# Antibody replacements against a nuclear transport factor 2 family protein

The target is a nuclear transport factor 2 family protein from Methanocorpusculaceae.

Target sequence: MMKPPVQSEEEISKTLLSLLDAYETADIVGIQRYMSRDVDIHVHELNLRGCAAFFKIYHPEKITLSDFSVKTLGDVGWGYGTITRKNSVMHFSTVFKKKRNHEWKMVHLHLSDACL

Starting antibody Fv, with heavy (HC) and light (LC) chains each numbered sequentially: VH: EVQLQESGPSLVKPSQTLSLTCSVTGDSVDTRRSSWIRKFPGNKLEYMGYINPAGITYYHPSLKSRISITRDTSKNQYYLQLNSVTTEDTATYYCARGHLDYWGQGTSVTVSS VL: DIVLTQSPATLSVTPGDSVSLSCRASQSIYDFVHWYQQKSHESPRLLIKYASELESGIPSRFSGSGSGTDFTLSINSVETEDFGMYFCQQTLQLPYTFGGGTKLEIK

Backbone model:
Amino acid sequence: MMKPPVQSEEEISKTLLSLLDAYETADIVGIQRYMSRDVDIHVHELNLRGCAAFFKIYHPEKITLSDFSVKTLGDVGWGYGTITRKNSVMHFSTVFKKKRNHEWKMVHLHLSDACL
Amino acid sequence: EVQLQESGPSLVKPSQTLSLTCSVTGDSVDTRRSSWIRKFPGNKLEYMGYINPAGITYYHPSLKSRISITRDTSKNQYYLQLNSVTTEDTATYYCARGHLDYWGQGTSVTVSS
Amino acid sequence: DIVLTQSPATLSVTPGDSVSLSCRASQSIYDFVHWYQQKSHESPRLLIKYASELESGIPSRFSGSGSGTDFTLSINSVETEDFGMYFCQQTLQLPYTFGGGTKLEIK
């Protein structure tokens, strides 16, 4: 028996896919729609606090989502998965928060290299 | 290699619905943003809208009341539907993908009595 | 909407000439401008992305420059295959908009 997806989990998955699409296509308004102004992003030694800091180093590229598992509790969703970019495989964990307008936004992202 | 091909009628009467198909080969239709662009007589280009990998759509505000972009992953196609056309919708219609790095050949559509 | 104004509308040159095409934006678009070539009866072809990045497979005689509101596409030593229309496009905000184009034609 397969468990049907929870609506909030499906909404977050669509939000992530839309954010990755906006990222690839340089859709700045789209990125701002799916990413919190106050987002925290951590990649190796780099710590980016806020969307403004992210846009200072932003360069569009295709990011392919390999998997994504997410759970929700109230207005918070957390999950993990795997992405591929320029032949590099990275693991990620992420937190989304549902805002007052009932849209989800990414508030936290951690990226690390996949093991050899 | 990724290829896009537009198909549909070349002549549509005013007030009718224009329906176009973009057939995609070499990639799955739902892996990248799928866009429609048109070029009017006089070489003016207009970005009409898109459907993204999640199935979320964007439409140009001037077209929002009469445009629909959809897809069928089993046929690997995406579609443009433009309702209530007028002669001002006469244009060459292009499908394009991603950051507009792939374009179809274009299909000429005339709206005329 | 962000308006892009291209000049000149037509540029008549002899193969071997070097040319510059202008695109001006109604507001700052930073470097979110892209250049396309369209020959007769063909679809647009991406040449330059983000003001100055040459697209893979595009000859190095094409280059782009500028930031903010003023952008330039340069063709060093025009070849016969380069004649056609050239468009700039902005992607800072939706709706994406295109310039009116510059026609590059043989003198």

All structures and outcomes here are computed, with no assay behind any of them.

## The loops facing target Glu24, Thr25, Asp27 and Lys62

LC Leu94, in CDR-L3, only grazes target Asp27. What does L94Y do?

Prediction: The variant performs about the same in silico, so the starting design stays. Tyr94 hydrogen-bonds to target Asp27, but contacts elsewhere both form and break, apparently with no net benefit.

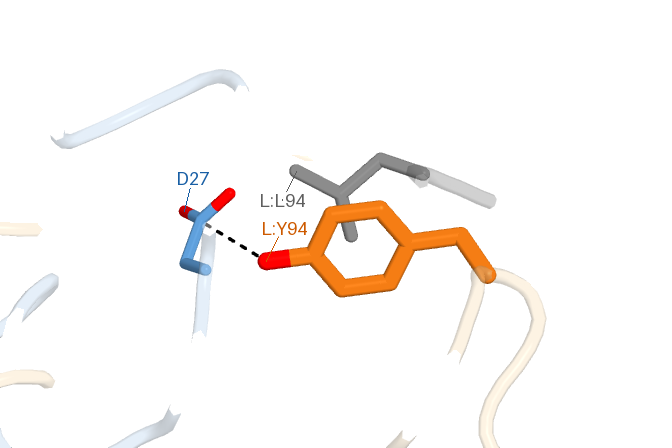
LC L94Y beside target Asp27, with the old side chain gray, the new one orange and the target's residues blue. Dashes in these pictures mark polar contacts in a single prediction; some don't hold up in repeat predictions, and the text doesn't count them.

HC Arg32, in CDR-H1, forms a salt bridge with target Glu24 and lies near the like charge of target Lys62. How does R32W fare?

Prediction: It greatly underperforms the starting design in silico and is dropped. The complex cannot be modelled reliably, but losing the charge that pairs with Glu24 is a plausible cause.

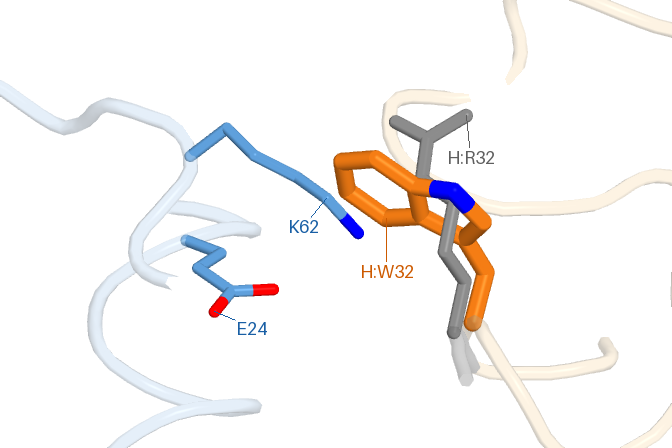
HC R32W with target Glu24 and Lys62.

HC Gly98, in CDR-H3, lightly touches target Glu24 and Thr25. What follows from G98Q?

Prediction: The replacement is predicted to impair binding, so glycine stays. No trustworthy arrangement emerges; there may be little room here for a side chain.

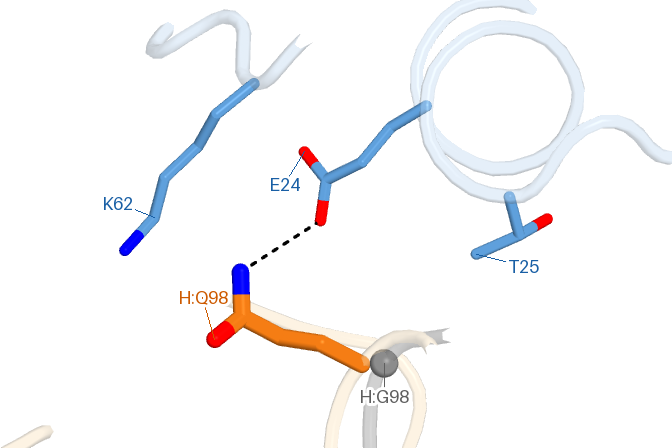
HC G98Q with target Glu24, Thr25 and Lys62.

HC Thr31, in CDR-H1, just reaches target Lys62. How does T31M compare?

Prediction: It underperforms by a wide margin in silico and is discarded. Its placement on the target is uncertain, and threonine's faint contact does not explain so large a loss.

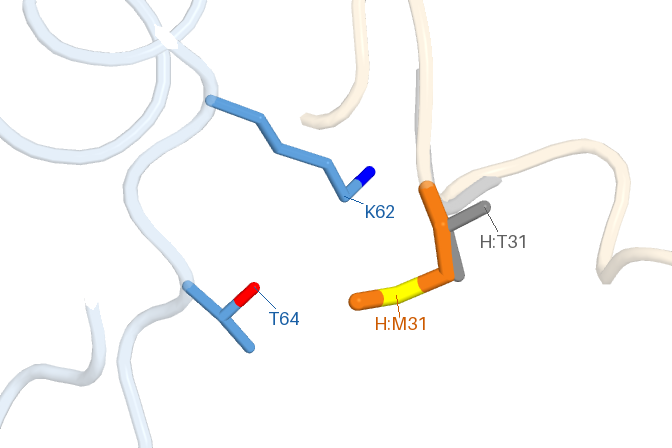
HC T31M, laid onto the earlier design's pose, with target Lys62 and Thr64.

LC Tyr96, in CDR-L3, brushes target Thr25 and Asp27. What is the effect of Y96E?

Prediction: It is predicted to impair binding severely, leaving the starting design in place. With no dependable structure, the reason is conjecture: glutamate removes an aromatic ring and may repel target Asp27.

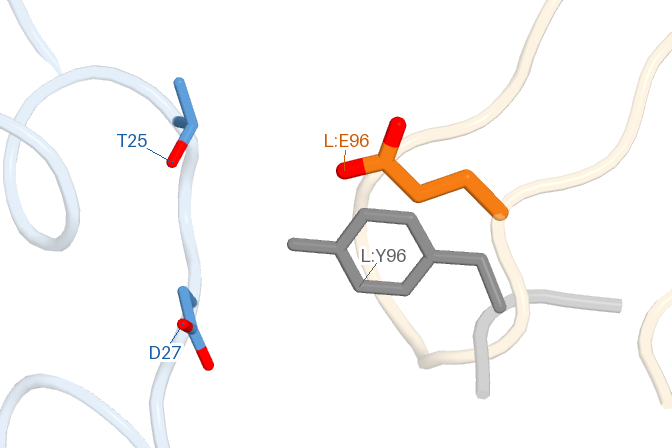
LC Y96E with target Thr25 and Asp27.

## CDR-H2, CDR-H1 and CDR-L1

HC Asn52, in CDR-H2, hydrogen-bonds to target Ser18 and rests against target Asp21. What happens with N52D?

Prediction: The variant outperforms the starting design in silico and becomes the best design so far. Asp52 lies against target Ser18 and Tyr34 and hydrogen-bonds to both, as suits a carboxylate facing hydroxyl groups. The antibody also shifts: HC Asp30 gains a salt bridge to target Lys14, while HC Arg33 loses its bridge to target Asp21. The benefit may reflect both the local bonds and the new seating.

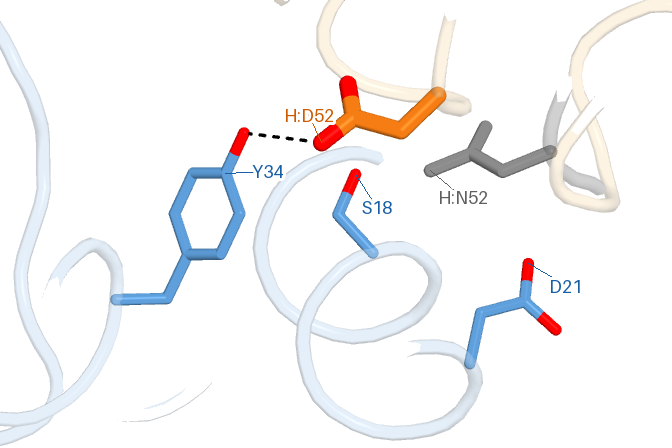
HC N52D with target Ser18, Asp21 and Tyr34.

LC Ile29, in CDR-L1, has no lasting contact with the target. Does I29V change anything?

Prediction: It is about level with the best design so far in silico and is not kept. Valine also stays clear of the target, which probably explains the indifference.

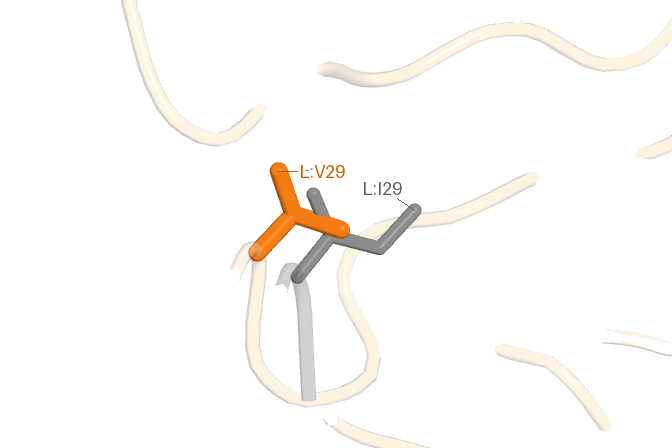
LC I29V, with no target residue close enough to draw.

HC Asp30, in CDR-H1, now leans on target Lys14 and forms a salt bridge with it, close to the like-charged target Glu10. What does D30M bring?

Prediction: This replacement is predicted to impair binding, so aspartate remains. Methionine still touches Lys14 but cannot pair with its charge, and neighboring contacts rearrange. The salt bridge seems to matter more than any repulsion from Glu10.

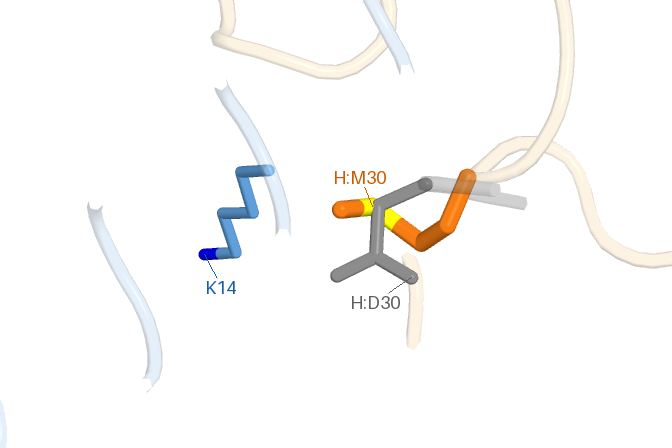
HC D30M with target Lys14.

HC Ile56, in CDR-H2, sits against target Arg33. How does I56V fare?

Prediction: It is predicted to improve binding and is carried forward with HC N52D. Valine touches the same target arginine, so the contacts do not explain the gain. The smaller branched side chain may simply fit more easily.

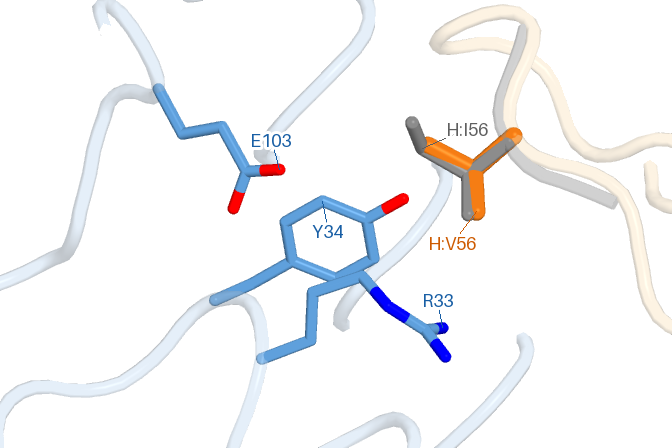
HC I56V with target Arg33, Tyr34 and Glu103.

HC Asp30 still pairs with target Lys14, near target Glu10. What comes of D30E, which lengthens the acid by one carbon?

Prediction: The variant underperforms the best design so far in silico and is set aside. Glu30 keeps the packing and salt bridge with Lys14, but HC Arg71 now lies near that positive target residue. Charge alone appears insufficient; aspartate's shorter reach may set a better spacing.

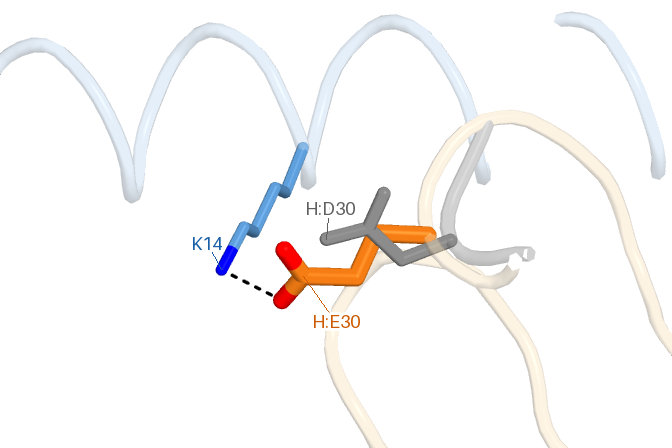
HC D30E with target Lys14.

LC Phe32, in CDR-L1, now contacts target Ala26 and Pro60. What does F32L do?

Prediction: It outperforms the best design so far in silico and joins the retained replacements. Leu32 keeps target Pro60 and releases Ala26, while HC Thr31 settles against target Leu17. A smaller hydrophobic side chain may let the antibody sit better overall.

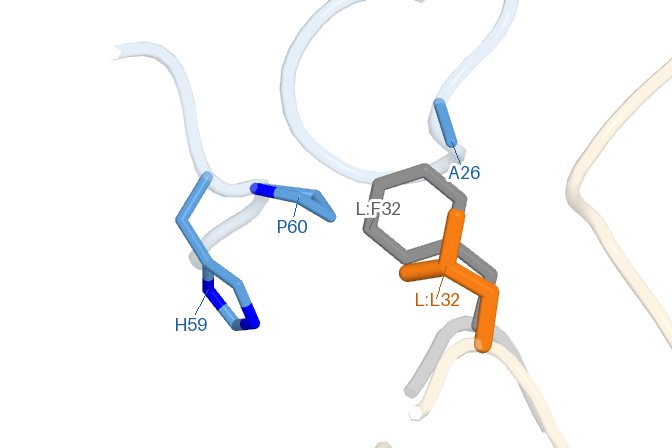
LC F32L with target Ala26, His59 and Pro60.

In this design, HC Asp30 retains its salt bridge to target Lys14 and its proximity to target Glu10. How does D30I compare?

Prediction: It is predicted to impair binding greatly and is rejected. Ile30 only skims target Lys14 and Leu17, and HC Arg71 approaches Lys14. HC Thr31 also loses target Leu17, and HC His99 loses target Thr25. Together with the methionine and glutamate variants, this suggests that the position needs both negative charge and aspartate's compact shape.

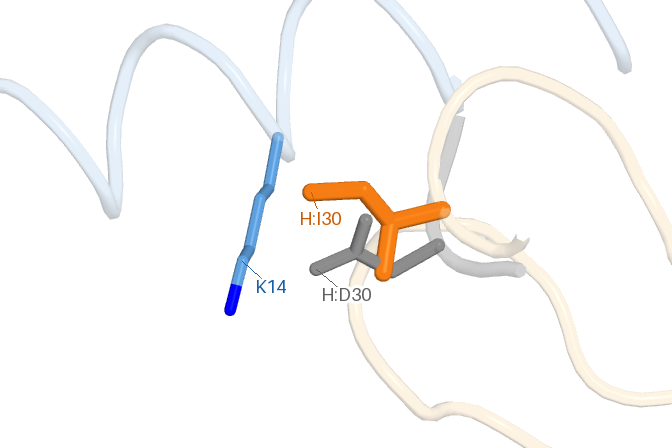
HC D30I with target Lys14.

HC Gly55, in CDR-H2, makes no consistent contact with the target. What is the effect of G55E?

Prediction: The variant underperforms in silico, so glycine is retained. Glu55 finds no steady partner, although LC Leu32 picks up target Ala26. The contacts offer no clear cause; the loop may depend on glycine's backbone freedom.

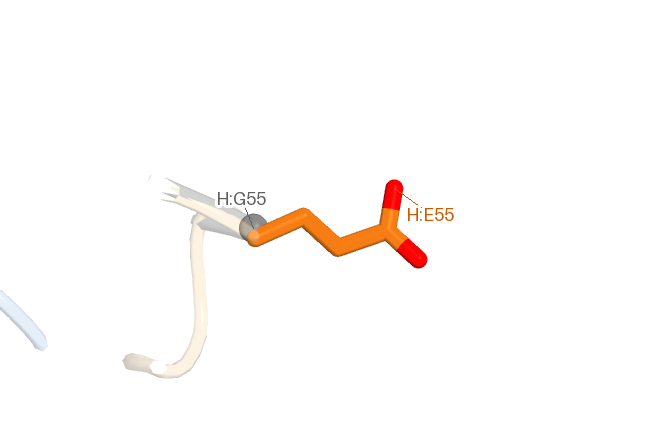
HC G55E, with no target residue near enough to show.

HC Asp52 hydrogen-bonds to target Ser18 and Tyr34 and nestles against the serine. What follows from D52A?

Prediction: It heavily underperforms the best design so far in silico, and aspartate stays. Alanine cannot make those side-chain bonds and scarcely reaches either residue, while HC Ala54 loses its contact with target Tyr34. This supports the idea that Asp52 anchors the loop.

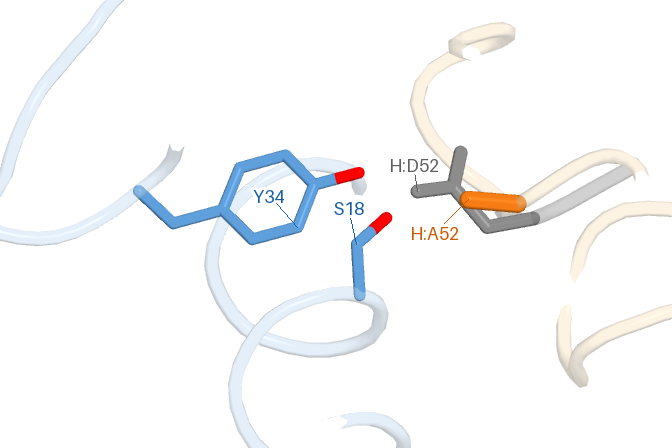
HC D52A with target Ser18 and Tyr34.

LC Val33, in CDR-L1, does not steadily touch the target. What happens with V33L?

Prediction: Predicted binding is essentially unchanged, and the replacement is not adopted. Leucine likewise has no stable target contact, so its extra carbon probably matters little to the interface.

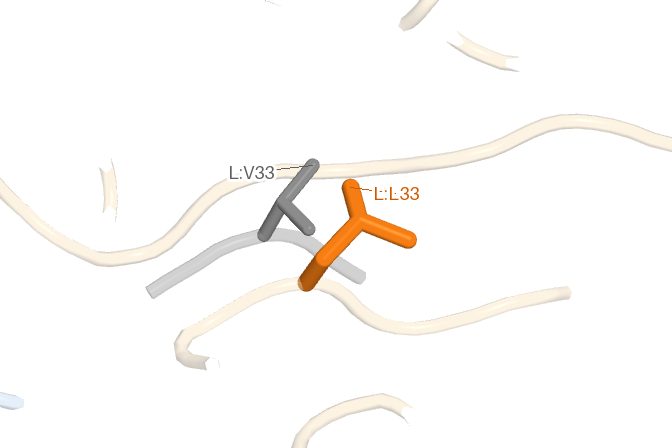
LC V33L, with no target residue within drawing range.

HC Ala54, in CDR-H2, hydrogen-bonds through its backbone to target Ser18 and rests on target Tyr34. How does A54L fare?

Prediction: It is predicted to impair binding, so alanine stays. Leucine touches target Lys14, Thr15 and Tyr34, but the backbone bond to Ser18 disappears. Its bulk probably holds the loop away from the helix, costing more than the added contact returns.

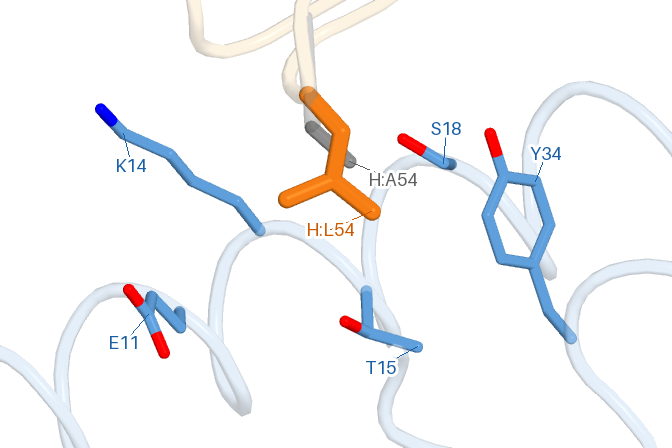
HC A54L with target Glu11, Lys14, Thr15, Ser18 and Tyr34.

## The whole interface

The best design overall carries HC N52D + HC I56V + LC F32L and far outperforms the starting design in silico, with a confidently modelled interface.

Final sequence: VH: EVQLQESGPSLVKPSQTLSLTCSVTGDSVDTRRSSWIRKFPGNKLEYMGYIDPAGVTYYHPSLKSRISITRDTSKNQYYLQLNSVTTEDTATYYCARGHLDYWGQGTSVTVSS VL: DIVLTQSPATLSVTPGDSVSLSCRASQSIYDLVHWYQQKSHESPRLLIKYASELESGIPSRFSGSGSGTDFTLSINSVETEDFGMYFCQQTLQLPYTFGGGTKLEIK

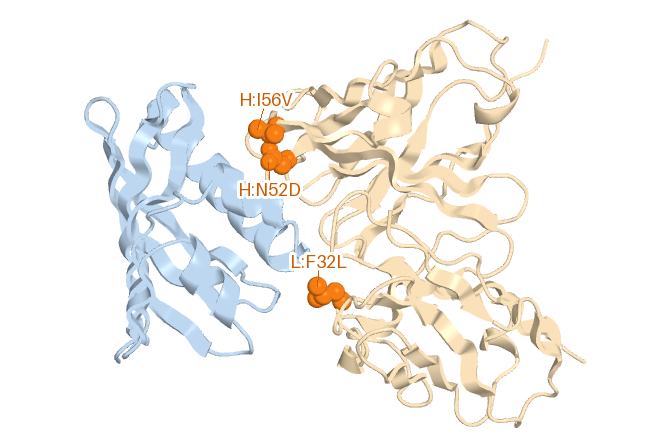
The final complex, with the target pale blue, the binder pale orange and side chains that differ from the start as orange spheres.

Against the target's helices, the predictions favor short side chains: aspartate at HC 30 for target Lys14, aspartate at HC 52 for target Ser18 and Tyr34, alanine at HC 54, and valine at HC 56 against target Arg33.

The target's acidic patch is met by positive charge in the modelled complex, with HC Arg32 pairing with target Asp21 and Glu24, and HC Arg33, never itself replaced, with target Asp27. On the light chain, the predictions favor leucine over phenylalanine at LC 32 against target Pro60, and keeping LC Tyr96, which hydrogen-bonds to target Thr25.

They disfavor exchanging the charged anchors for hydrophobic residues, lengthening HC Asp30, placing glutamate at LC 96, and enlarging HC Thr31, Ala54, Gly55 or Gly98 in the ways tried.